Scientist: The target is Pancreas/duodenum homeobox protein 1, from Thermodesulfobacteriota.

Target sequence: MSNYHTVFNKELLLSVFPPERTDEFFEALFGGAEEGAYDIELSFVQGSEDQLEFSLDLLQRQGKCLVCSLTYGLPQVFSRHPIININKMVKELLLAVNKDSSTAKWKLNNTQEISKQKHSIPLIVTF

Starting binder: DPEIEEIFRRARDYLEEAYEKADGEKRFKLLILIHSLDYLRYLIKAGNTELAERVARRMIEILRQL

Computed backbone of the complex, before any changes:
């Protein structure tokens, strides 16, 4: 699987983490999906023989304030969150490259500010 | 503020104990509540009272469903 960019295309990544998941997260948190300040989008960064790097991209919604949303605390929140469900995401991503998720490990790294409108939470999968 | 931190610690301990005993939908709701509590603590420390109030109100609604 040396051509990870072909496998982890936009269609696959949207199927793994659809925009409805973000709405469910904000519904559970605020009681209304429209109260959320960002969209969450799964993207692929790079991969090697034993590691894949993805990103949970936090994309500022029109008229909202991403930097006001305290995204630097989200890795701890997302890691156990039943709606975000990193375990399910990792299982589906590894299945796409014929890898068994039962022996894989993952972690979320600290939130990085890419721009005022985009923050990134790296998802590192090791297998 | 040590009094506020102690309130959060006790609330979190209570939710974690309930989570350990729960199954099914109740278990998922308790896990949502634990994460919402952590987010609420973060919002209060940051002074974001408006969002903190919304999170707290939603948590109460979820608690009533248990």
């Amino acid at each position: 699987m040396s051509n990870y960019h072909t496998v982890f295309n936009k269609e696959l990544l949207l199927s793994v983490f659809p925009p409805e998941r973000t709405d469910e997260f904000f519904e559970a948190l605020f009681g209304g999906a429209e109260e959320g300040a960002y969209d969450i989008e799964l993207s692929f960064v790079q991969g090697s023989e034993d590691q894949l790097e993805f990103s949970l991209d936090l994309l500022q919604r029109q008229g909202k304030c991403l930097v006001c949303s305290l995204t630097y605390g989200l890795p701890q929140v997302f890691s156990r969150h039943p709606i975000i469900n990193i375990n399910k995401m990792v299982k589906e991503l590894l299945l796409a490259v014929n890898k068994d998720s039962s022996t894989a490990k993952w972690k979320l790294n600290n939130t990085q500010e890419i721009s005022k409108q985009k923050h990134s939470i790296p998802l590192i999968v090791t297998f | 503020d040590p009094e506020i931190e102690e309130i959060f610690r006790r609330a979190r301990d209570y939710l974690e104990e309930a989570y350990e005993k729960a199954d099914g939908e109740k278990r998922f709701k308790l896990l949502i509540l634990i994460h919402s509590l952590d987010y609420l603590r973060y919002l209060i420390k940051a002074g974001n009272t408006e969002l903190a109030e919304r999170v707290a109100r939603r948590m109460i609604e979820i608690l009533r469903q248990l």

All structures and binding changes here are computed, not measured.

Binder Leu31 rests on target Pro82, and binder Asn48 grazes target Cys68. Do p.Leu31Asn and p.Asn48Gln together loosen the hold?

Colleague: No, the predicted hold is firmer, and both changes carry forward. The new residues keep those contacts, while binder His35 gains a hydrogen bond to the backbone of target Ser79. Neither change can be credited alone.

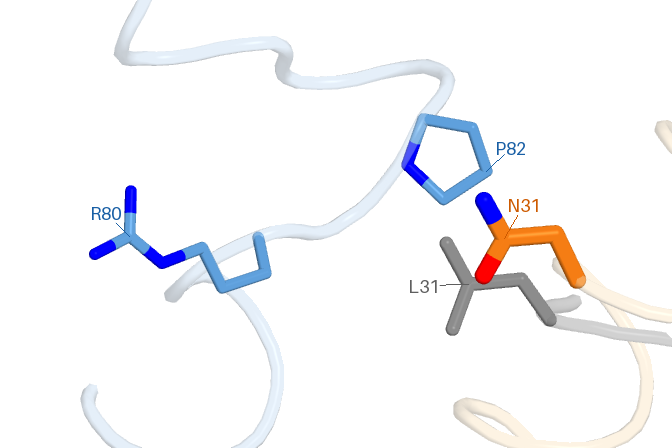
The p.Leu31Asn site beside target Arg80 and Pro82, with the old side chain gray, the new one orange and target residues blue. Dashes in these pictures mark polar contacts in a single prediction; the description keeps to bonds found in a majority of the models.

Scientist: Binder His35 also lies against target Arg80 and His81, and binder Leu43 against target Leu70. Is p.His35Tyr with p.Leu43Lys an upgrade?

Colleague: No, a predicted downgrade. The binder shifts, with Tyr35 meeting target Phe25, Leu29, Leu74 and Val77, and Lys43 bonding to the backbone of target Cys68. These contacts apparently don't repay the original fit.

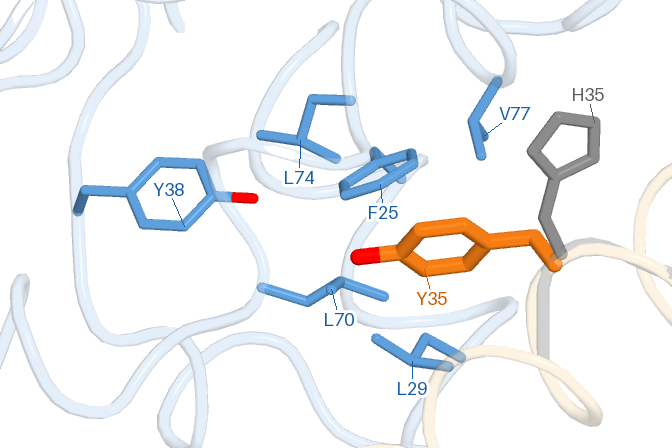
The p.His35Tyr site near target Phe25, Leu29, Leu74 and Val77, with the old binder laid onto the new pose.

Scientist: Binder Phe28 covers target Pro82 and Ile83. What's the verdict on p.Phe28Met?

Colleague: Unfavorable: weaker predicted binding. Methionine only brushes Pro82, suggesting that this nonpolar patch suits a broad ring better than a slim, flexible chain.

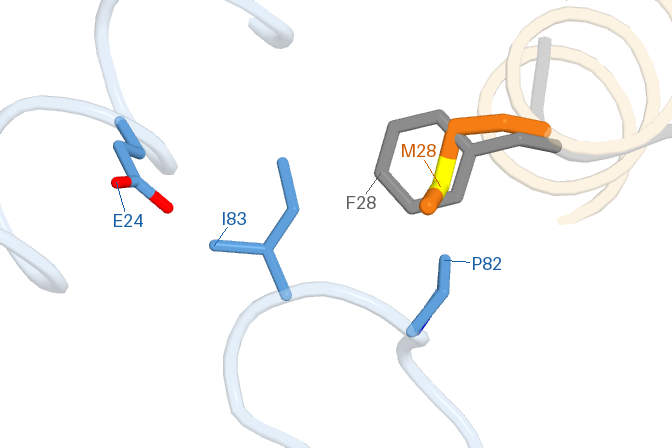
The p.Phe28Met site with target Glu24, Pro82 and Ile83.

Scientist: Binder Arg54, in helix 3, makes a salt bridge and a backbone hydrogen bond with target Glu35. Up, down or flat for p.Arg54Gly?

Colleague: Down, and the model can't place the binder with confidence. Glycine removes the side chain and may loosen the helix, so the lost charge needn't be the cause.

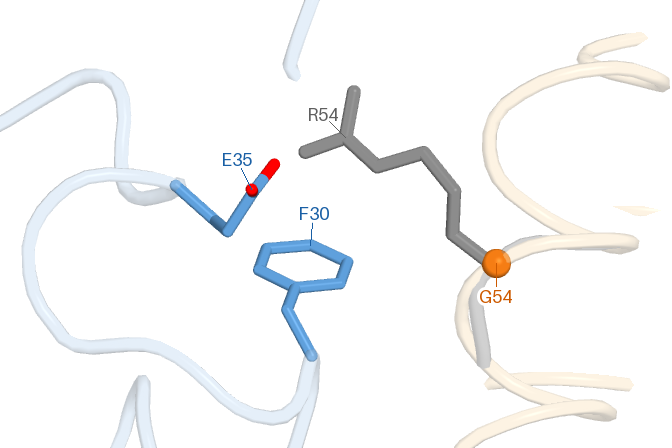
The p.Arg54Gly mutant laid onto the earlier pose, near target Phe30 and Glu35.

Scientist: Back to binder Leu43, against target Leu70. Is the p.Leu43Tyr mutant a poorer binder than the running best?

Colleague: Yes, it is predicted to be poorer. Tyrosine meets target Phe30 instead, and binder Tyr39 loses its hydrogen bond to the backbone of target Ser69. The larger ring may unseat its neighbors.

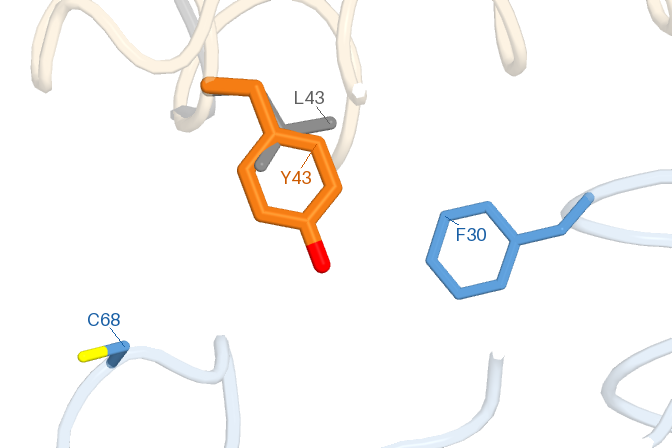
The p.Leu43Tyr site near target Phe30 and Cys68, with the old binder laid onto the new pose.

Scientist: Binder His35 still touches target Ser79, Arg80 and His81. Does p.His35Tyr alone bind the target more firmly?

Colleague: No, less firmly in the model. Tyrosine lies against target His81 and Pro82 without the Ser79 bond, and binder Phe28 loses target Ile83. The ring is probably too bulky here.

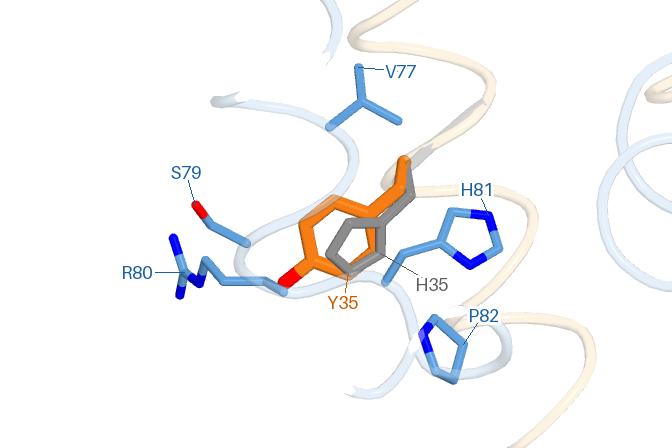
The p.His35Tyr site with target Val77, Ser79, Arg80, His81 and Pro82.

Scientist: Does p.His35Gln, replacing that same histidine, reduce the hold?

Colleague: No, the predicted hold is far firmer, and this mutant becomes the running best. Glutamine stays against target Arg80 and His81, so the lost Ser79 bond is evidently dispensable. Binder Asn31 now bonds to Arg80's backbone, and binder Glu16 pairs with its charge. A slender polar side chain may let the binder settle better on this loop.

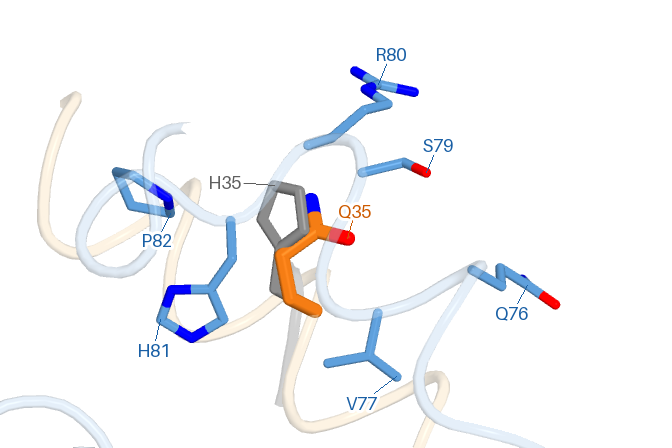
The p.His35Gln site with target Gln76, Val77, Ser79, Arg80, His81 and Pro82.

Scientist: Binder Asp38 hydrogen-bonds to target Gln76, and binder Ile62 skims target Ala28. Is p.Asp38Tyr plus p.Ile62Tyr an upgrade?

Colleague: No, a computed downgrade. The rings settle against Gln76 and Ala28 respectively, and the hydrogen bond goes. Extra bulk could be responsible, at either position.

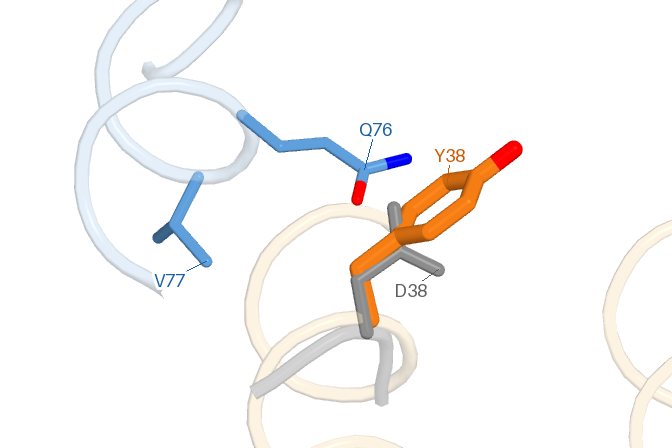
The p.Asp38Tyr site beside target Gln76 and Val77.

Scientist: Binder Arg54 pairs with target Glu35. What's the verdict on p.Arg54Lys?

Colleague: Indifferent: no real change is predicted, so arginine stays. Lysine, also long and positive, keeps the salt bridge.

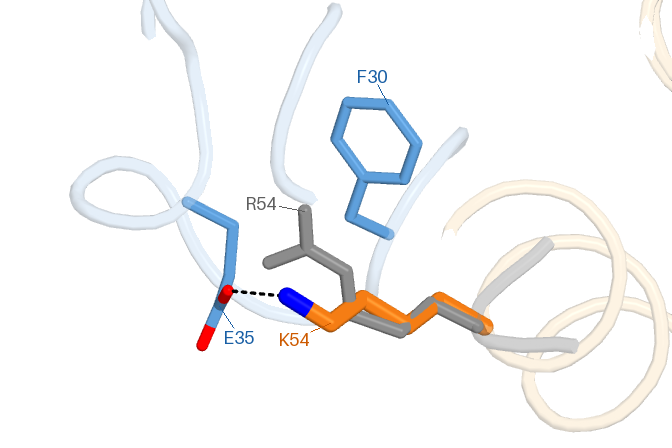
The p.Arg54Lys site with target Phe30 and Glu35.

Scientist: Binder Leu51 leans on target Phe30. Up, down or flat for p.Leu51Ile?

Colleague: Flat, by prediction, and leucine stays. Isoleucine also reaches Phe30, presumably offering similar hydrophobic cover.

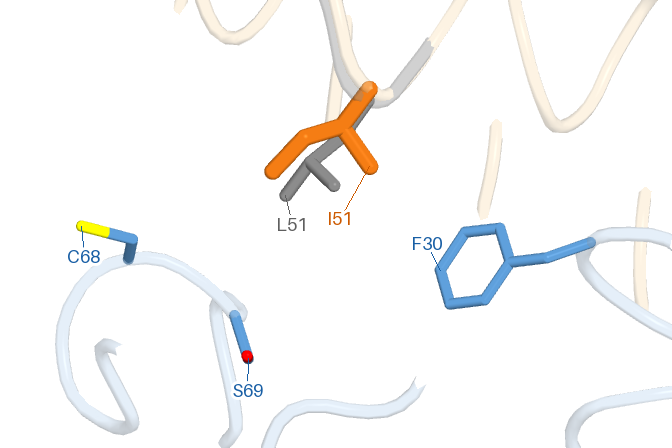
The p.Leu51Ile site with target Phe30, Cys68 and Ser69.

Scientist: Binder Asn31 bonds to target Arg80's backbone and touches target Pro82. Is p.Asn31Pro a poorer binder?

Colleague: Yes, far poorer in the model. Proline keeps the Pro82 contact but cannot donate that hydrogen bond. Lacking a backbone NH, it probably also distorts helix 2, which carries much of the interface.

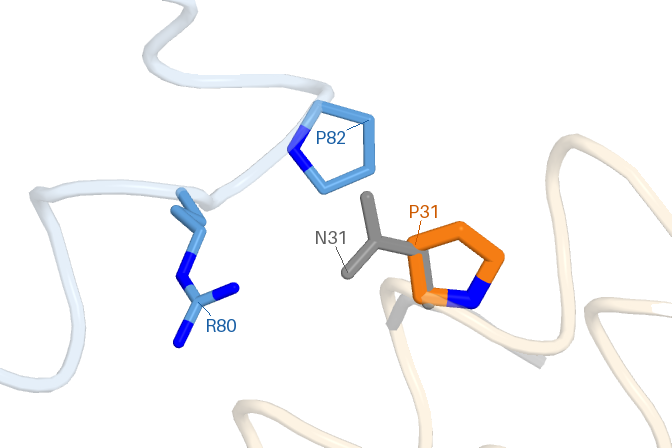
The p.Asn31Pro site beside target Arg80 and Pro82.

Scientist: Binder Ala46 nestles against target Leu70. Does p.Ala46Val leave the target bound more firmly?

Colleague: No, less firmly, as modelled. Although larger, valine makes only glancing contact with Leu70, and binder Asn31 loses its bond to target Arg80. Branching may fit poorly at this spot.

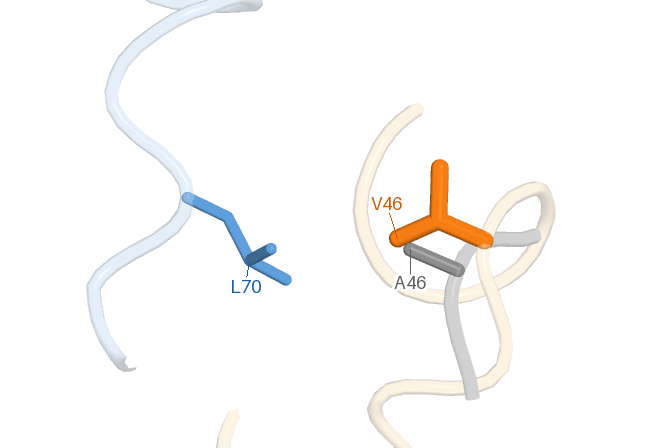
The p.Ala46Val site beside target Leu70.

Scientist: Binder Arg58 engages both the charge and backbone of target Glu27, and lies along target Leu29, Phe30 and Gly31. Does p.Arg58Ala reduce the hold?

Colleague: Yes, the predicted hold drops sharply, and no reliable binding arrangement emerges. Alanine has neither the reach nor the charge, so an anchor is probably lost.

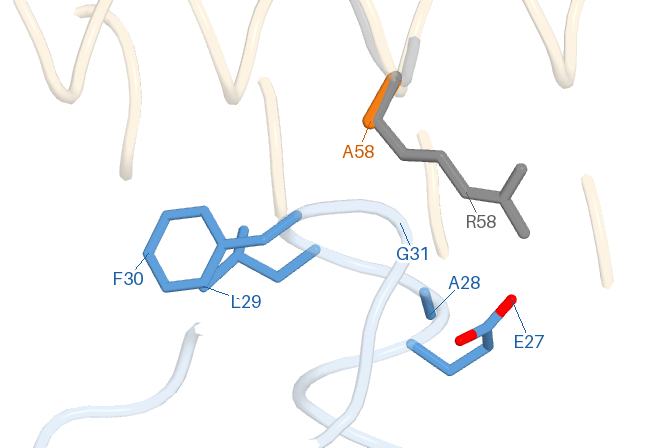
The p.Arg58Ala mutant laid onto the earlier pose, near target Glu27, Ala28, Leu29, Phe30 and Gly31.

Scientist: Binder Glu16, in helix 1, forms a salt bridge with target Arg80. Is p.Glu16Met an upgrade?

Colleague: No, a predicted sideways move, so glutamate stays. Methionine finds no lasting contact with the target, which suggests the salt bridge adds little.

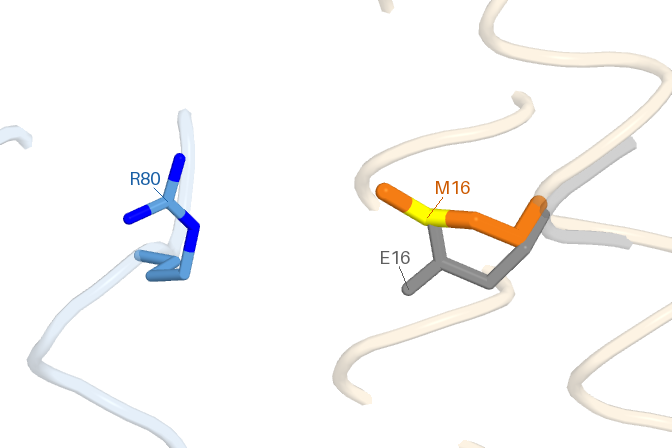
The p.Glu16Met site near target Arg80.

Scientist: Binder Asp38 still hydrogen-bonds to target Gln76. What's the verdict on p.Asp38Val?

Colleague: Favorable: stronger predicted binding, making this the running best. Valine sits against target Gln76 and Val77, while binder Tyr42 takes over hydrogen bonding to Gln76. A compact nonpolar group probably suits Val77 better than a charge does.

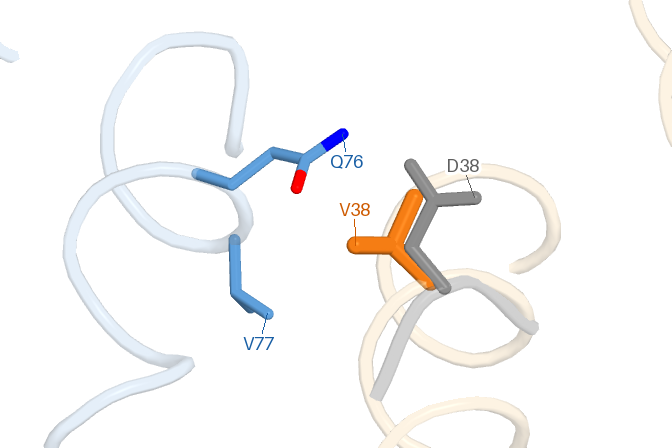
The p.Asp38Val site beside target Gln76 and Val77.

Scientist: Binder Leu51 touches target Phe30, and binder Arg54 pairs with target Glu35. Up, down or flat for p.Leu51Ile with p.Arg54Ile?

Colleague: Flat in the model, so neither is kept. Both isoleucines rest on Phe30, and that packing may offset the missing salt bridge. Position 54 seems not to need a charge.

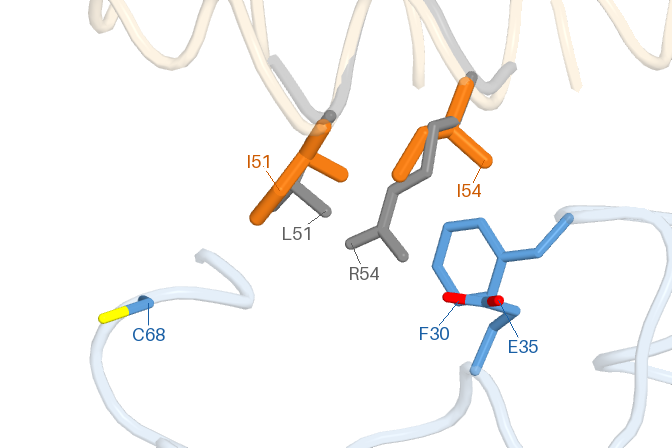
The p.Leu51Ile and p.Arg54Ile sites with target Phe30, Glu35 and Cys68.

Scientist: Binder Asn31 contacts target Arg80's backbone and Pro82, and binder Gln35 lies against target Arg80 and His81. Is p.Asn31Tyr with p.Gln35Met a poorer binder?

Colleague: Yes, it is predicted to be far poorer. Both keep those contacts, and Met35 adds target Val77. Binder Ile32 loses Pro82 and binder Val38 loses Val77, hinting at crowding, but the contacts don't explain so large a drop or single out either change.

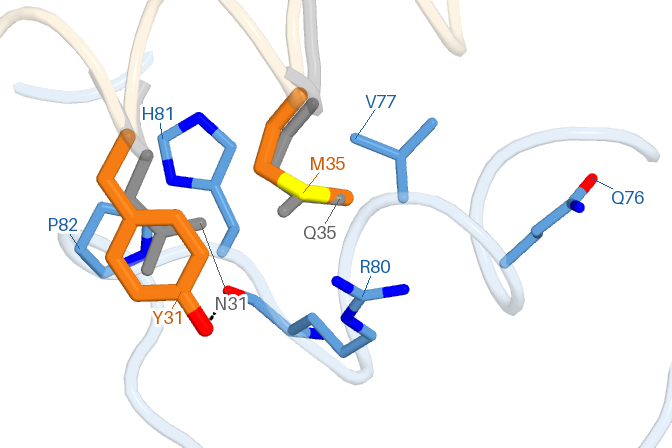
The p.Asn31Tyr and p.Gln35Met sites with target Gln76, Val77, Arg80, His81 and Pro82.

Scientist: Which design is best overall?

Colleague: The one carrying p.Leu31Asn, p.His35Gln, p.Asp38Val and p.Asn48Gln. Its modelled interface is confident, and its predicted binding is far better than the start's.

Final binder: DPEIEEIFRRARDYLEEAYEKADGEKRFKLNILIQSLVYLRYLIKAGQTELAERVARRMIEILRQL

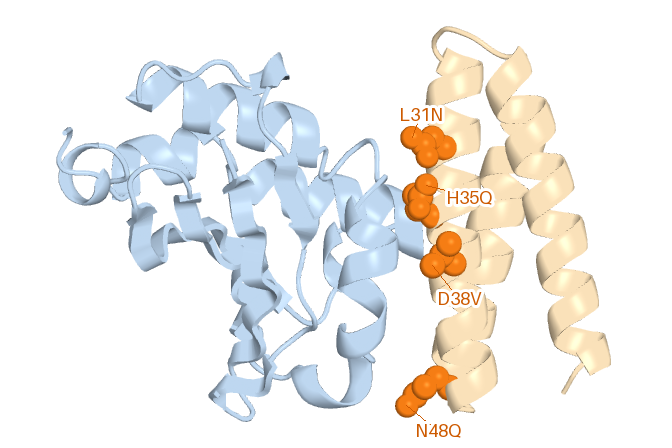
The whole final complex, target pale blue and binder pale orange, with side chains that differ from the start as orange spheres.

Scientist: What does this target want from a binder?

Colleague: On binder helix 2, the predictions favor an aromatic Phe28 over target Pro82 and Ile83, modest polar Asn31 and Gln35 along the target's Arg80 loop, and compact Val38 beside target Val77. They prefer Leu43 and small Ala46 against target Leu70. Binder Ile32, Tyr39, Tyr42 and Val55 also line the interface, though their alternatives are untested.

On helix 3, they favor long, positive Arg58 reaching target Glu27, and leucine or isoleucine at 51 against target Phe30. The salt bridges from binder positions 16 and 54 look replaceable. They disfavor proline at 31, glycine at 54, alanine at 58, valine at 46 and tyrosine at 35 or 43.